The target was the plasmid stabilization protein from Sulfurovum.

Target sequence: MTIDKSSRYERDIKKLIKSHTLSREAIEATEQLFIKDPLSPSLRYHQIKCKKDKNRYSITVPNTQYRILITVIGSEAYFNTILNHKSYDRINKDC

Starting nanobody, numbered sequentially along the chain: QVQLVETGGGLVQPGGSLRLSCTASGFSISGSLSTWYRQAPGKQRELVAVIFRRTGSPNYTDSVRGRFTISRDNTKNMVYLQMNSLKPEDTAVYYCNVDWSESWGQGTQVTVSS

Structure prediction before any mutation:
């Protein structure tokens, strides 16, 4: 699996690191685990059923409430945003 | 605020070609993820083509690979989809998206019919 990152995702990550909400190490470990082994159980990698987005997937930052929303096509993935559980539930509701 | 406007759709015979355009306003597409999606009636909106943010490299779903070409013009802040060898199954409303915006344009209808 290869990845690219949206500018939204990069801004989200910077804020979470600056606020000490997540460590850079935890985020980087999650990204590397997805590249190497996307089916690792700790990632909870799965498709989100969404009428307006057939290509929406989710992974978990292990041992945290944070989720990463991903667009997947073939063996390539686009990291779009990282959200806490409330924002994750909101953005995926009635999508 | 991001606003997206799709144009260039129309009615075309099988084997024909169309070029779709997407005007983005409210931010620069340079260095952003640029995508085209399509949605047929009663179906989910699905990704068709993408330009990677970092490399500018295109990718496509298997159903359109070799027939469609995504491109962008950073100076005009526009994204394009050149569609060749059109088939009836390509009939859909086409939507662009930039940097995974939650806001969608109205889309542009493409109808491929004899």
């Amino acid at each position: 699996m290869t990845i690219d990152k949206s500018s939204r995702y990069e801004r989200d990550i910077k804020k979470l690191i600056k606020s000490h909400t997540l460590s850079r190490e935890a985020i980087e470990a999650t990204e590397q685990l997805f590249i190497k082994d996307p089916l690792s159980p700790s990632l909870r990698y799965h498709q989100i059923k969404c009428k307006k987005d057939k290509n929406r997937y989710s992974i978990t930052v292990p041992n945290t409430q944070y989720r990463i929303l991903i667009t997947v096509i073939g063996s390539e993935a686009y990291f779009n945003t990282i959200l806490n559980h409330k924002s994750y539930d909101r953005i995926n509701k009635d999508c | 605020q991001v606003q997206l406007v799709e144009t260039g759709g129309g009615l075309v015979q099988p084997g024909g070609s169309l070029r779709l355009s997407c005007t983005a306003s409210g931010f620069s597409i340079s260095g952003s993820l640029s995508t085209w999606y399509r949605q047929a009636p009663g179906k989910q909106r699905e990704l068709v083509a993408v330009i990677f943010r970092r490399t500018g490299s295109p990718n496509y779903t298997d159903s359109v690979r070799g027939r469609f070409t995504i491109s962008r013009d950073n100076t005009k802040n526009m994204v394009y989809l050149q569609m060749n060898s059109l088939k009836p199954e390509d009939t859909a409303v086409y939507y662009c998206n930039v940097d995974w915006s939650e806001s969608w344009g109205q889309g542009t209808q493409v109808t491929v019919s004899s």

All structures and binding outcomes here were predicted by computation rather than measured.

The first variant changed leucine 33 to tyrosine in CDR1 and aspartate 99 to glutamate in CDR3. Leu33 had rested against the target's Tyr78, and Asp99 had hydrogen-bonded to its helical Ser7 and Arg8. The predicted verdict on binding was favorable. Tyr33 kept the packing and added a hydrogen bond to the target's Thr71, while Glu99 held Ser7 alone. The added bond may have helped, though neither edit was isolated. This became the parent sequence.

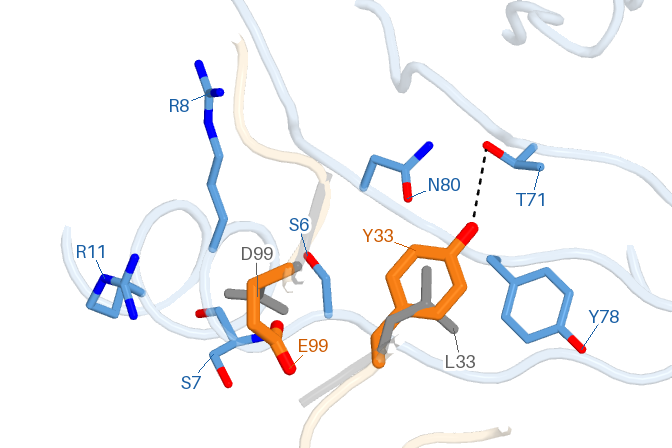
Leucine 33 to tyrosine and aspartate 99 to glutamate near the target's Ser7, Thr71 and Tyr78, with old side chains gray, new ones orange and target residues blue. Throughout, dashed lines are the polar contacts of just the one model drawn; the description keeps to bonds found in a majority of the models.

Next came arginine 54 to serine in CDR2, where the arginine had formed salt bridges with the target's Asp4 and Glu10. Against the parent sequence, this was a predicted tie and was not kept. Serine preserved the backbone bond to Asp4 and added a hydrogen bond, so the salt bridges seemed dispensable.

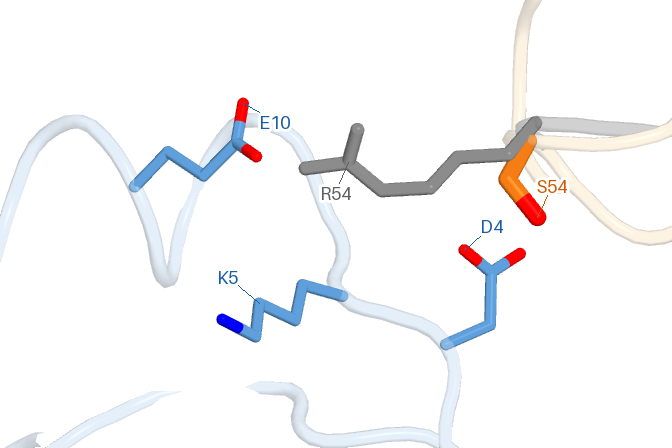
Arginine 54 to serine beside the target's Asp4 and Glu10.

Arginine 53 to glutamate was paired with asparagine 59 to glycine, both in CDR2. Arg53 had touched the target's Asp4, Ser6 and Ser7 and formed a salt bridge with Glu10; Asn59 had hydrogen-bonded to its Glu76. The predicted change in binding was a decrease. Glu53 made no lasting contact, plausibly repelled by the acidic patch, and Gly59 only grazed the target's Ile73. Either loss could have mattered.

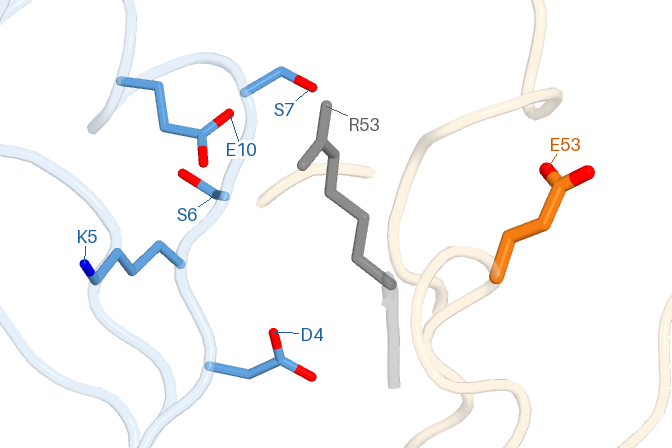
Arginine 53 to glutamate near the target's Asp4, Ser7 and Glu10.

Another variant combined arginine 54 to asparagine, at the target's Asp4 and Glu10, with tryptophan 100 to tyrosine. Trp100, in CDR3, had lain against the target's Arg8, Arg56, Leu69, Asn80, Thr81 and Ile91. With these edits, modelled binding came out weaker than for the parent sequence. Tyr100 hydrogen-bonded to Arg8 and Arg56 but lost Ile91, Asn54 disengaged, and the binder's Arg53 lost its bond to Asp4. The cost could not be assigned to one edit.

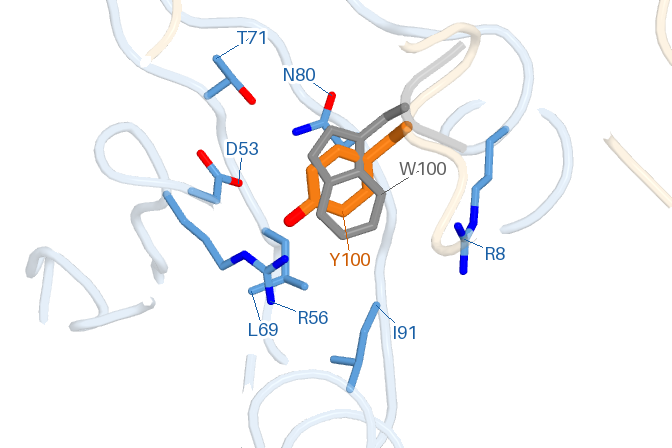
Tryptophan 100 to tyrosine among the target's Arg8, Arg56, Leu69 and Ile91.

Tyrosine 33 to leucine and glutamate 99 to threonine replaced side chains that had bonded to the target's Thr71 and Ser7, respectively. Carrying both, the binder was predicted to attach far less firmly. Leu33 packed on and backbone-bonded to the target's Tyr78 but lost Thr71. Thr99, shorter and uncharged, found no steady partner, which may have contributed.

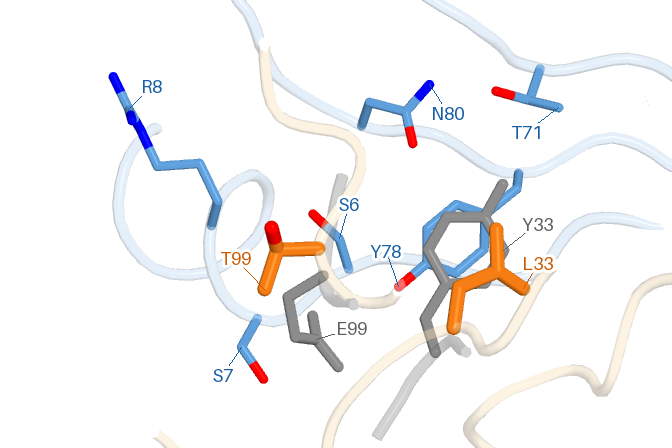
Tyrosine 33 to leucine and glutamate 99 to threonine near the target's Ser7, Thr71 and Tyr78.

Tyrosine 33 to phenylalanine came with asparagine 59 to leucine, removing the polar groups that had engaged the target's Thr71 and Glu76. For this pair, the computed verdict was strongly unfavorable. Phe33 still lay on the target's Tyr78, and Leu59 packed against Ile73 and Glu76, but neither hydrogen bond survived. Covering a carboxylate with a nonpolar side chain was one possible cost.

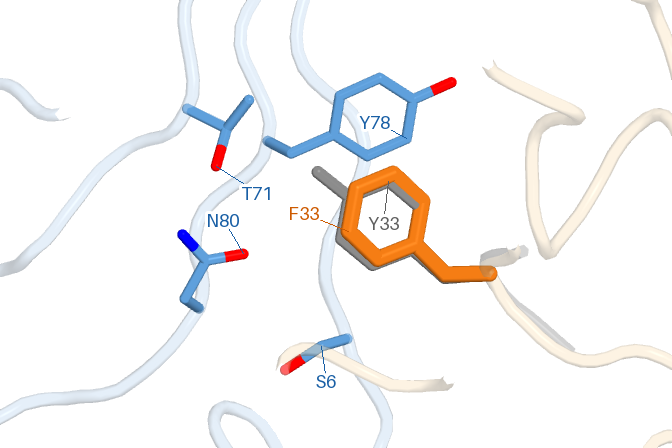
Tyrosine 33 to phenylalanine beside the target's Thr71 and Tyr78.

Asparagine 59 to tyrosine then altered the partner of the target's Glu76 on its own. Against the parent sequence, it was predicted to lose heavily on binding. No reliable pose emerged, so its contacts could not be read. The position may have needed a compact polar side chain.

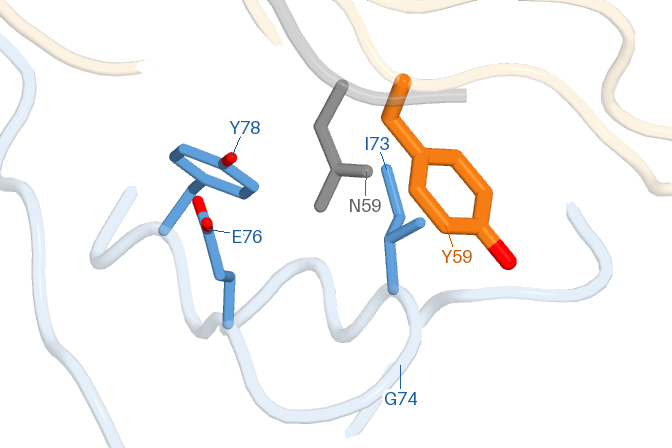
Asparagine 59 to tyrosine near the target's Ile73 and Glu76.

Arginine 54 to tyrosine put an aromatic ring in place of the charge that had paired with the target's Asp4 and Glu10. The predicted change in binding was essentially none, and the parent sequence stayed. Tyr54 made no persistent contact, again suggesting that this side chain contributed little.

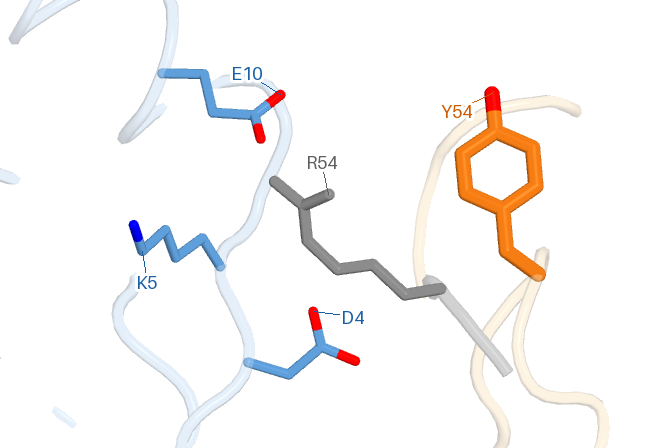
Arginine 54 to tyrosine beside the target's Asp4 and Glu10.

Serine 34 to leucine changed a CDR1 residue with no steady target contact. With this edit, predicted binding came out stronger, and the variant became the parent sequence. Leu34 did not engage the target either, but the interface shifted. The binder's Glu99 exchanged the target's Ser7 for Tyr78, Trp100 bonded to Asp53, Arg53 regained a bond to the Lys5 backbone, and Glu102 lost its salt bridge with Arg8. The benefit was presumably indirect, perhaps through loop positioning.

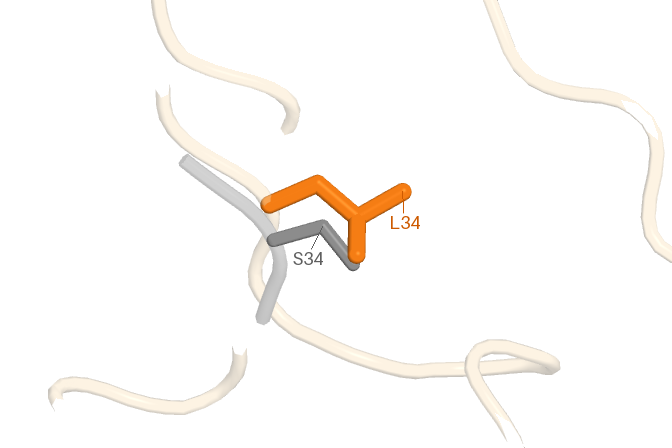
Serine 34 to leucine, with no target residue close enough to be drawn.

Arginine 53 to isoleucine replaced a residue that had stretched along the target's Asp4 through Ser7 and paired with Glu10. Carrying it, the binder was expected to attach less firmly. Ile53 merely brushed Ser7, and although the binder's Arg54 regained a salt bridge with Asp4, that did not compensate. Arginine's reach and positive charge probably both suited this acidic site.

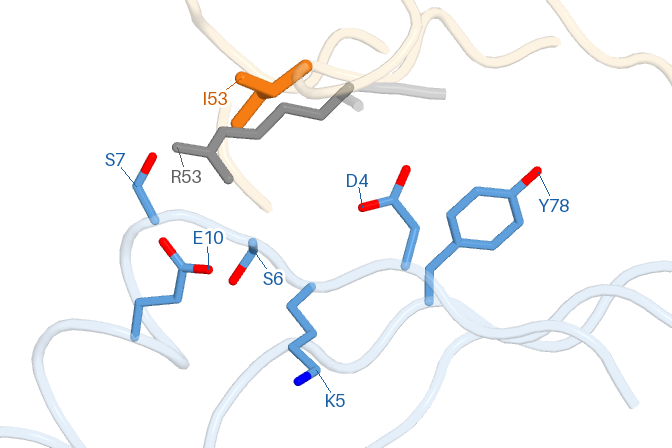
Arginine 53 to isoleucine near the target's Asp4, Ser7 and Glu10.

Arginine 54 to lysine changed a residue that, in this parent sequence, held the target's Asp4 only through its backbone. The modelled verdict was neutral, and the edit was dropped. Lysine kept the same bond, as might be expected of a main-chain contact.

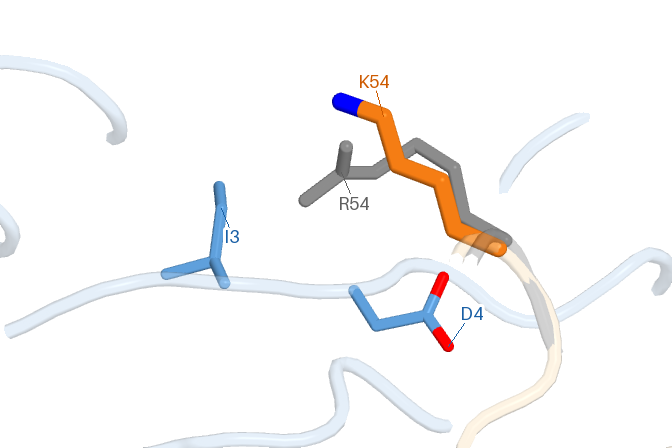
Arginine 54 to lysine beside the target's Ile3 and Asp4.

Tryptophan 100 to leucine was combined with glutamate 102 to leucine in CDR3. Trp100 had bonded to the target's Asp53 and covered Arg56, Leu69, Asn80 and Ile91; Glu102 had also leaned on Ile91. Against the parent sequence, the pair was predicted to lose by a wide margin. Leu100 touched only the target's Tyr78 and Asn80, and Leu102 came away. Losing hold of Ile91 from both positions may have contributed, but the edits were not separated.

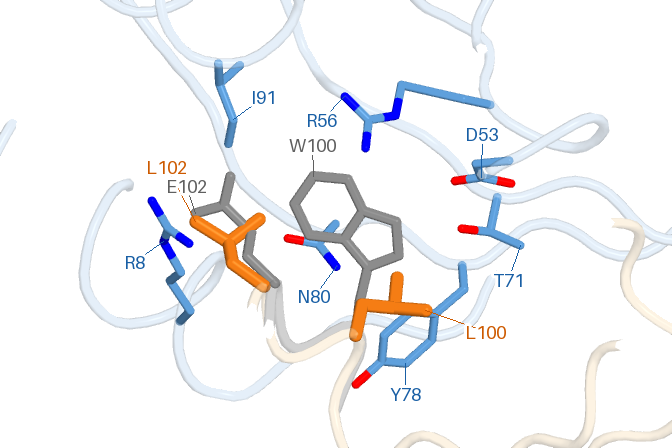
Tryptophan 100 to leucine and glutamate 102 to leucine near the target's Arg56, Asn80 and Ile91.

Valine 50 to leucine enlarged a CDR2 side chain that had sat against the target's Ile73. The computed effect on binding was a decrease. Leu50 additionally reached the target's Tyr78, but the binder's Glu99 switched from Tyr78 back to Ser7, and its Thr61 lost Ile73. The extra bulk may have displaced neighboring contacts.

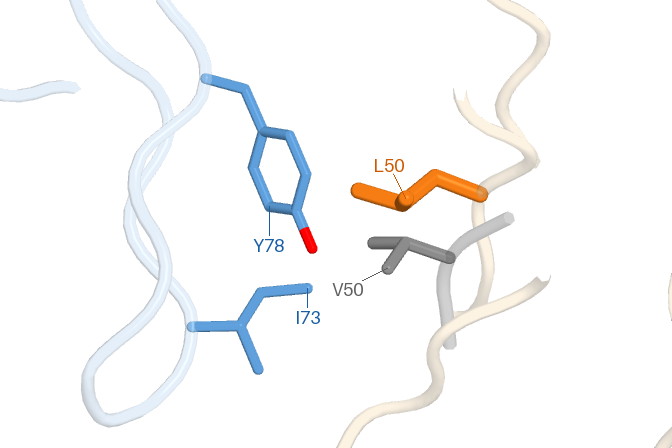
Valine 50 to leucine against the target's Ile73 and Tyr78.

Glutamate 99 to proline removed the side chain that had hydrogen-bonded to the target's Tyr78. With this edit, predicted binding came out far weaker than for the parent sequence. The variant had no trustworthy pose. Proline could not replace the carboxylate and may also have distorted CDR3.

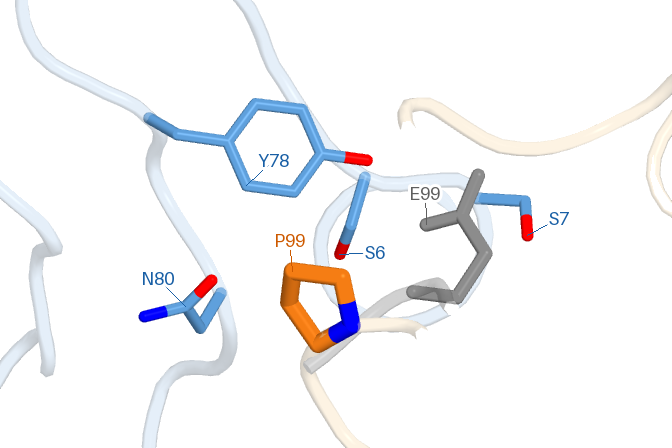
Glutamate 99 to proline, laid onto the earlier design's pose, near the target's Ser7 and Tyr78.

Tyrosine 33 to phenylalanine was then paired with tryptophan 100 to proline. Tyr33 by now only packed against the target's Tyr78, while Trp100 spanned the surface from Asp53 to Ile91. Carrying both edits, the binder was predicted to attach about as firmly, and the parent sequence stayed. Phe33 touched the target's Thr71 and Tyr78, and Pro100 touched only Tyr78. The contacts did not explain how so much could be given up, but neither the tryptophan nor the hydroxyl appeared indispensable.

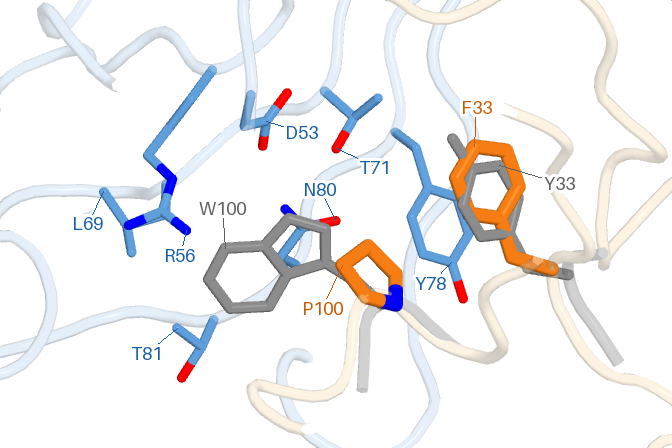
Tyrosine 33 to phenylalanine and tryptophan 100 to proline near the target's Thr71, Tyr78 and Asn80.

Arginine 54 to serine returned alongside proline 58 to threonine in CDR2. Arg54 had backbone-bonded to the target's Asp4, and Pro58 had no stable contact. The predicted verdict was favorable, making this the parent sequence. Ser54 added a hydrogen bond to Asp4, while Thr58 stayed off the target. Since serine alone had tied in an earlier background, a loop relaxed by losing proline was a possible explanation, though Thr58 was never tried separately.

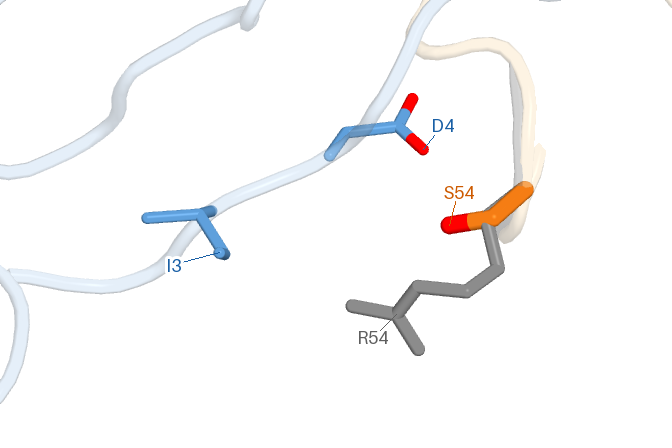
Arginine 54 to serine beside the target's Ile3 and Asp4.

Serine 57 to asparagine changed a CDR2 residue that had no regular partner on the target. Against the parent sequence, it was a predicted tie and was not retained. Asn57 found no partner either, so the swap probably left the interface much as it was.

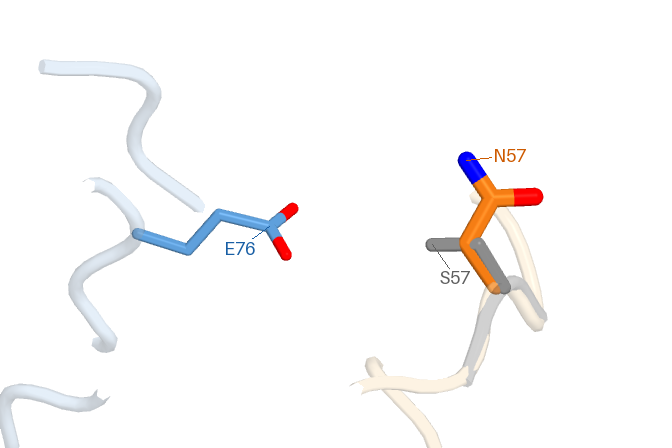
Serine 57 to asparagine near the target's Glu76.

Phenylalanine 52 to isoleucine replaced a CDR2 ring that had lain across the target's Asp4, Glu76 and Tyr78. The predicted change in binding was a decrease. Ile52 kept only Asp4, and the binder's Val50 and Trp100 lost their contacts with the target's Ile73 and Asp53, respectively. A broad, flat ring seemed better able to span these strands.

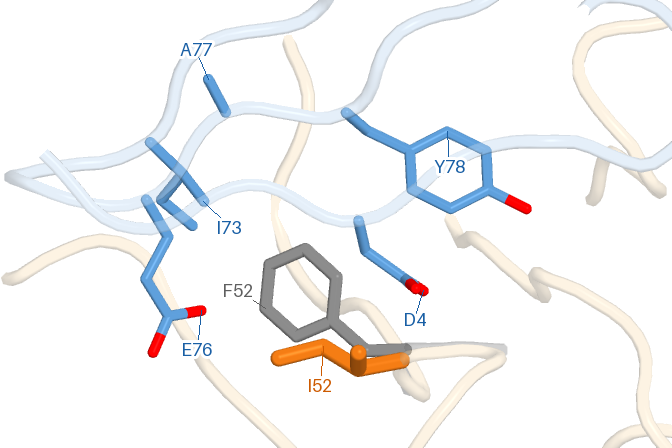
Phenylalanine 52 to isoleucine near the target's Asp4, Glu76 and Tyr78.

The best design carried leucine 33 to tyrosine, serine 34 to leucine, arginine 54 to serine, proline 58 to threonine and aspartate 99 to glutamate. It was predicted to bind far better than the starting nanobody, with a confidently modelled interface.

Final sequence: QVQLVETGGGLVQPGGSLRLSCTASGFSISGSYLTWYRQAPGKQRELVAVIFRSTGSTNYTDSVRGRFTISRDNTKNMVYLQMNSLKPEDTAVYYCNVEWSESWGQGTQVTVSS

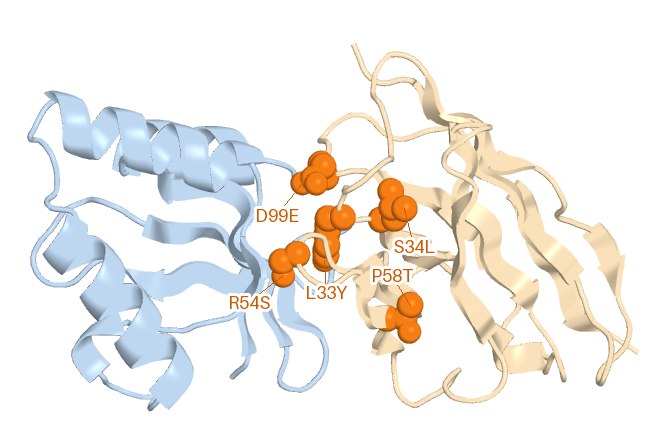
The whole final complex, with the target pale blue, the binder pale orange and side chains that differ from the start as orange spheres.

The predictions favored a binder that covered the target's strands around Ile73, Glu76 and Tyr78 with a compact valine at 50, aromatic rings at 33 and 52, and a small hydrogen-bonding asparagine at 59. They favored Arg53 against the target's acidic Asp4 and Glu10, and Glu99 as a polar partner for its Tyr78. The binder's Trp100 covered a broad patch, although proline was tolerated there alongside Phe33. Framework residues 44 to 47 held the target's loop from Cys50 to Asn55 and were never edited.

Away from direct contact, the predictions favored Leu34, and Thr58 together with Ser54; position 54 otherwise accepted varied side chains. They argued against losing the arginine at 53, adding bulk at 50 or 59, removing the ring at 52, placing proline at 99, or putting leucines at both 100 and 102.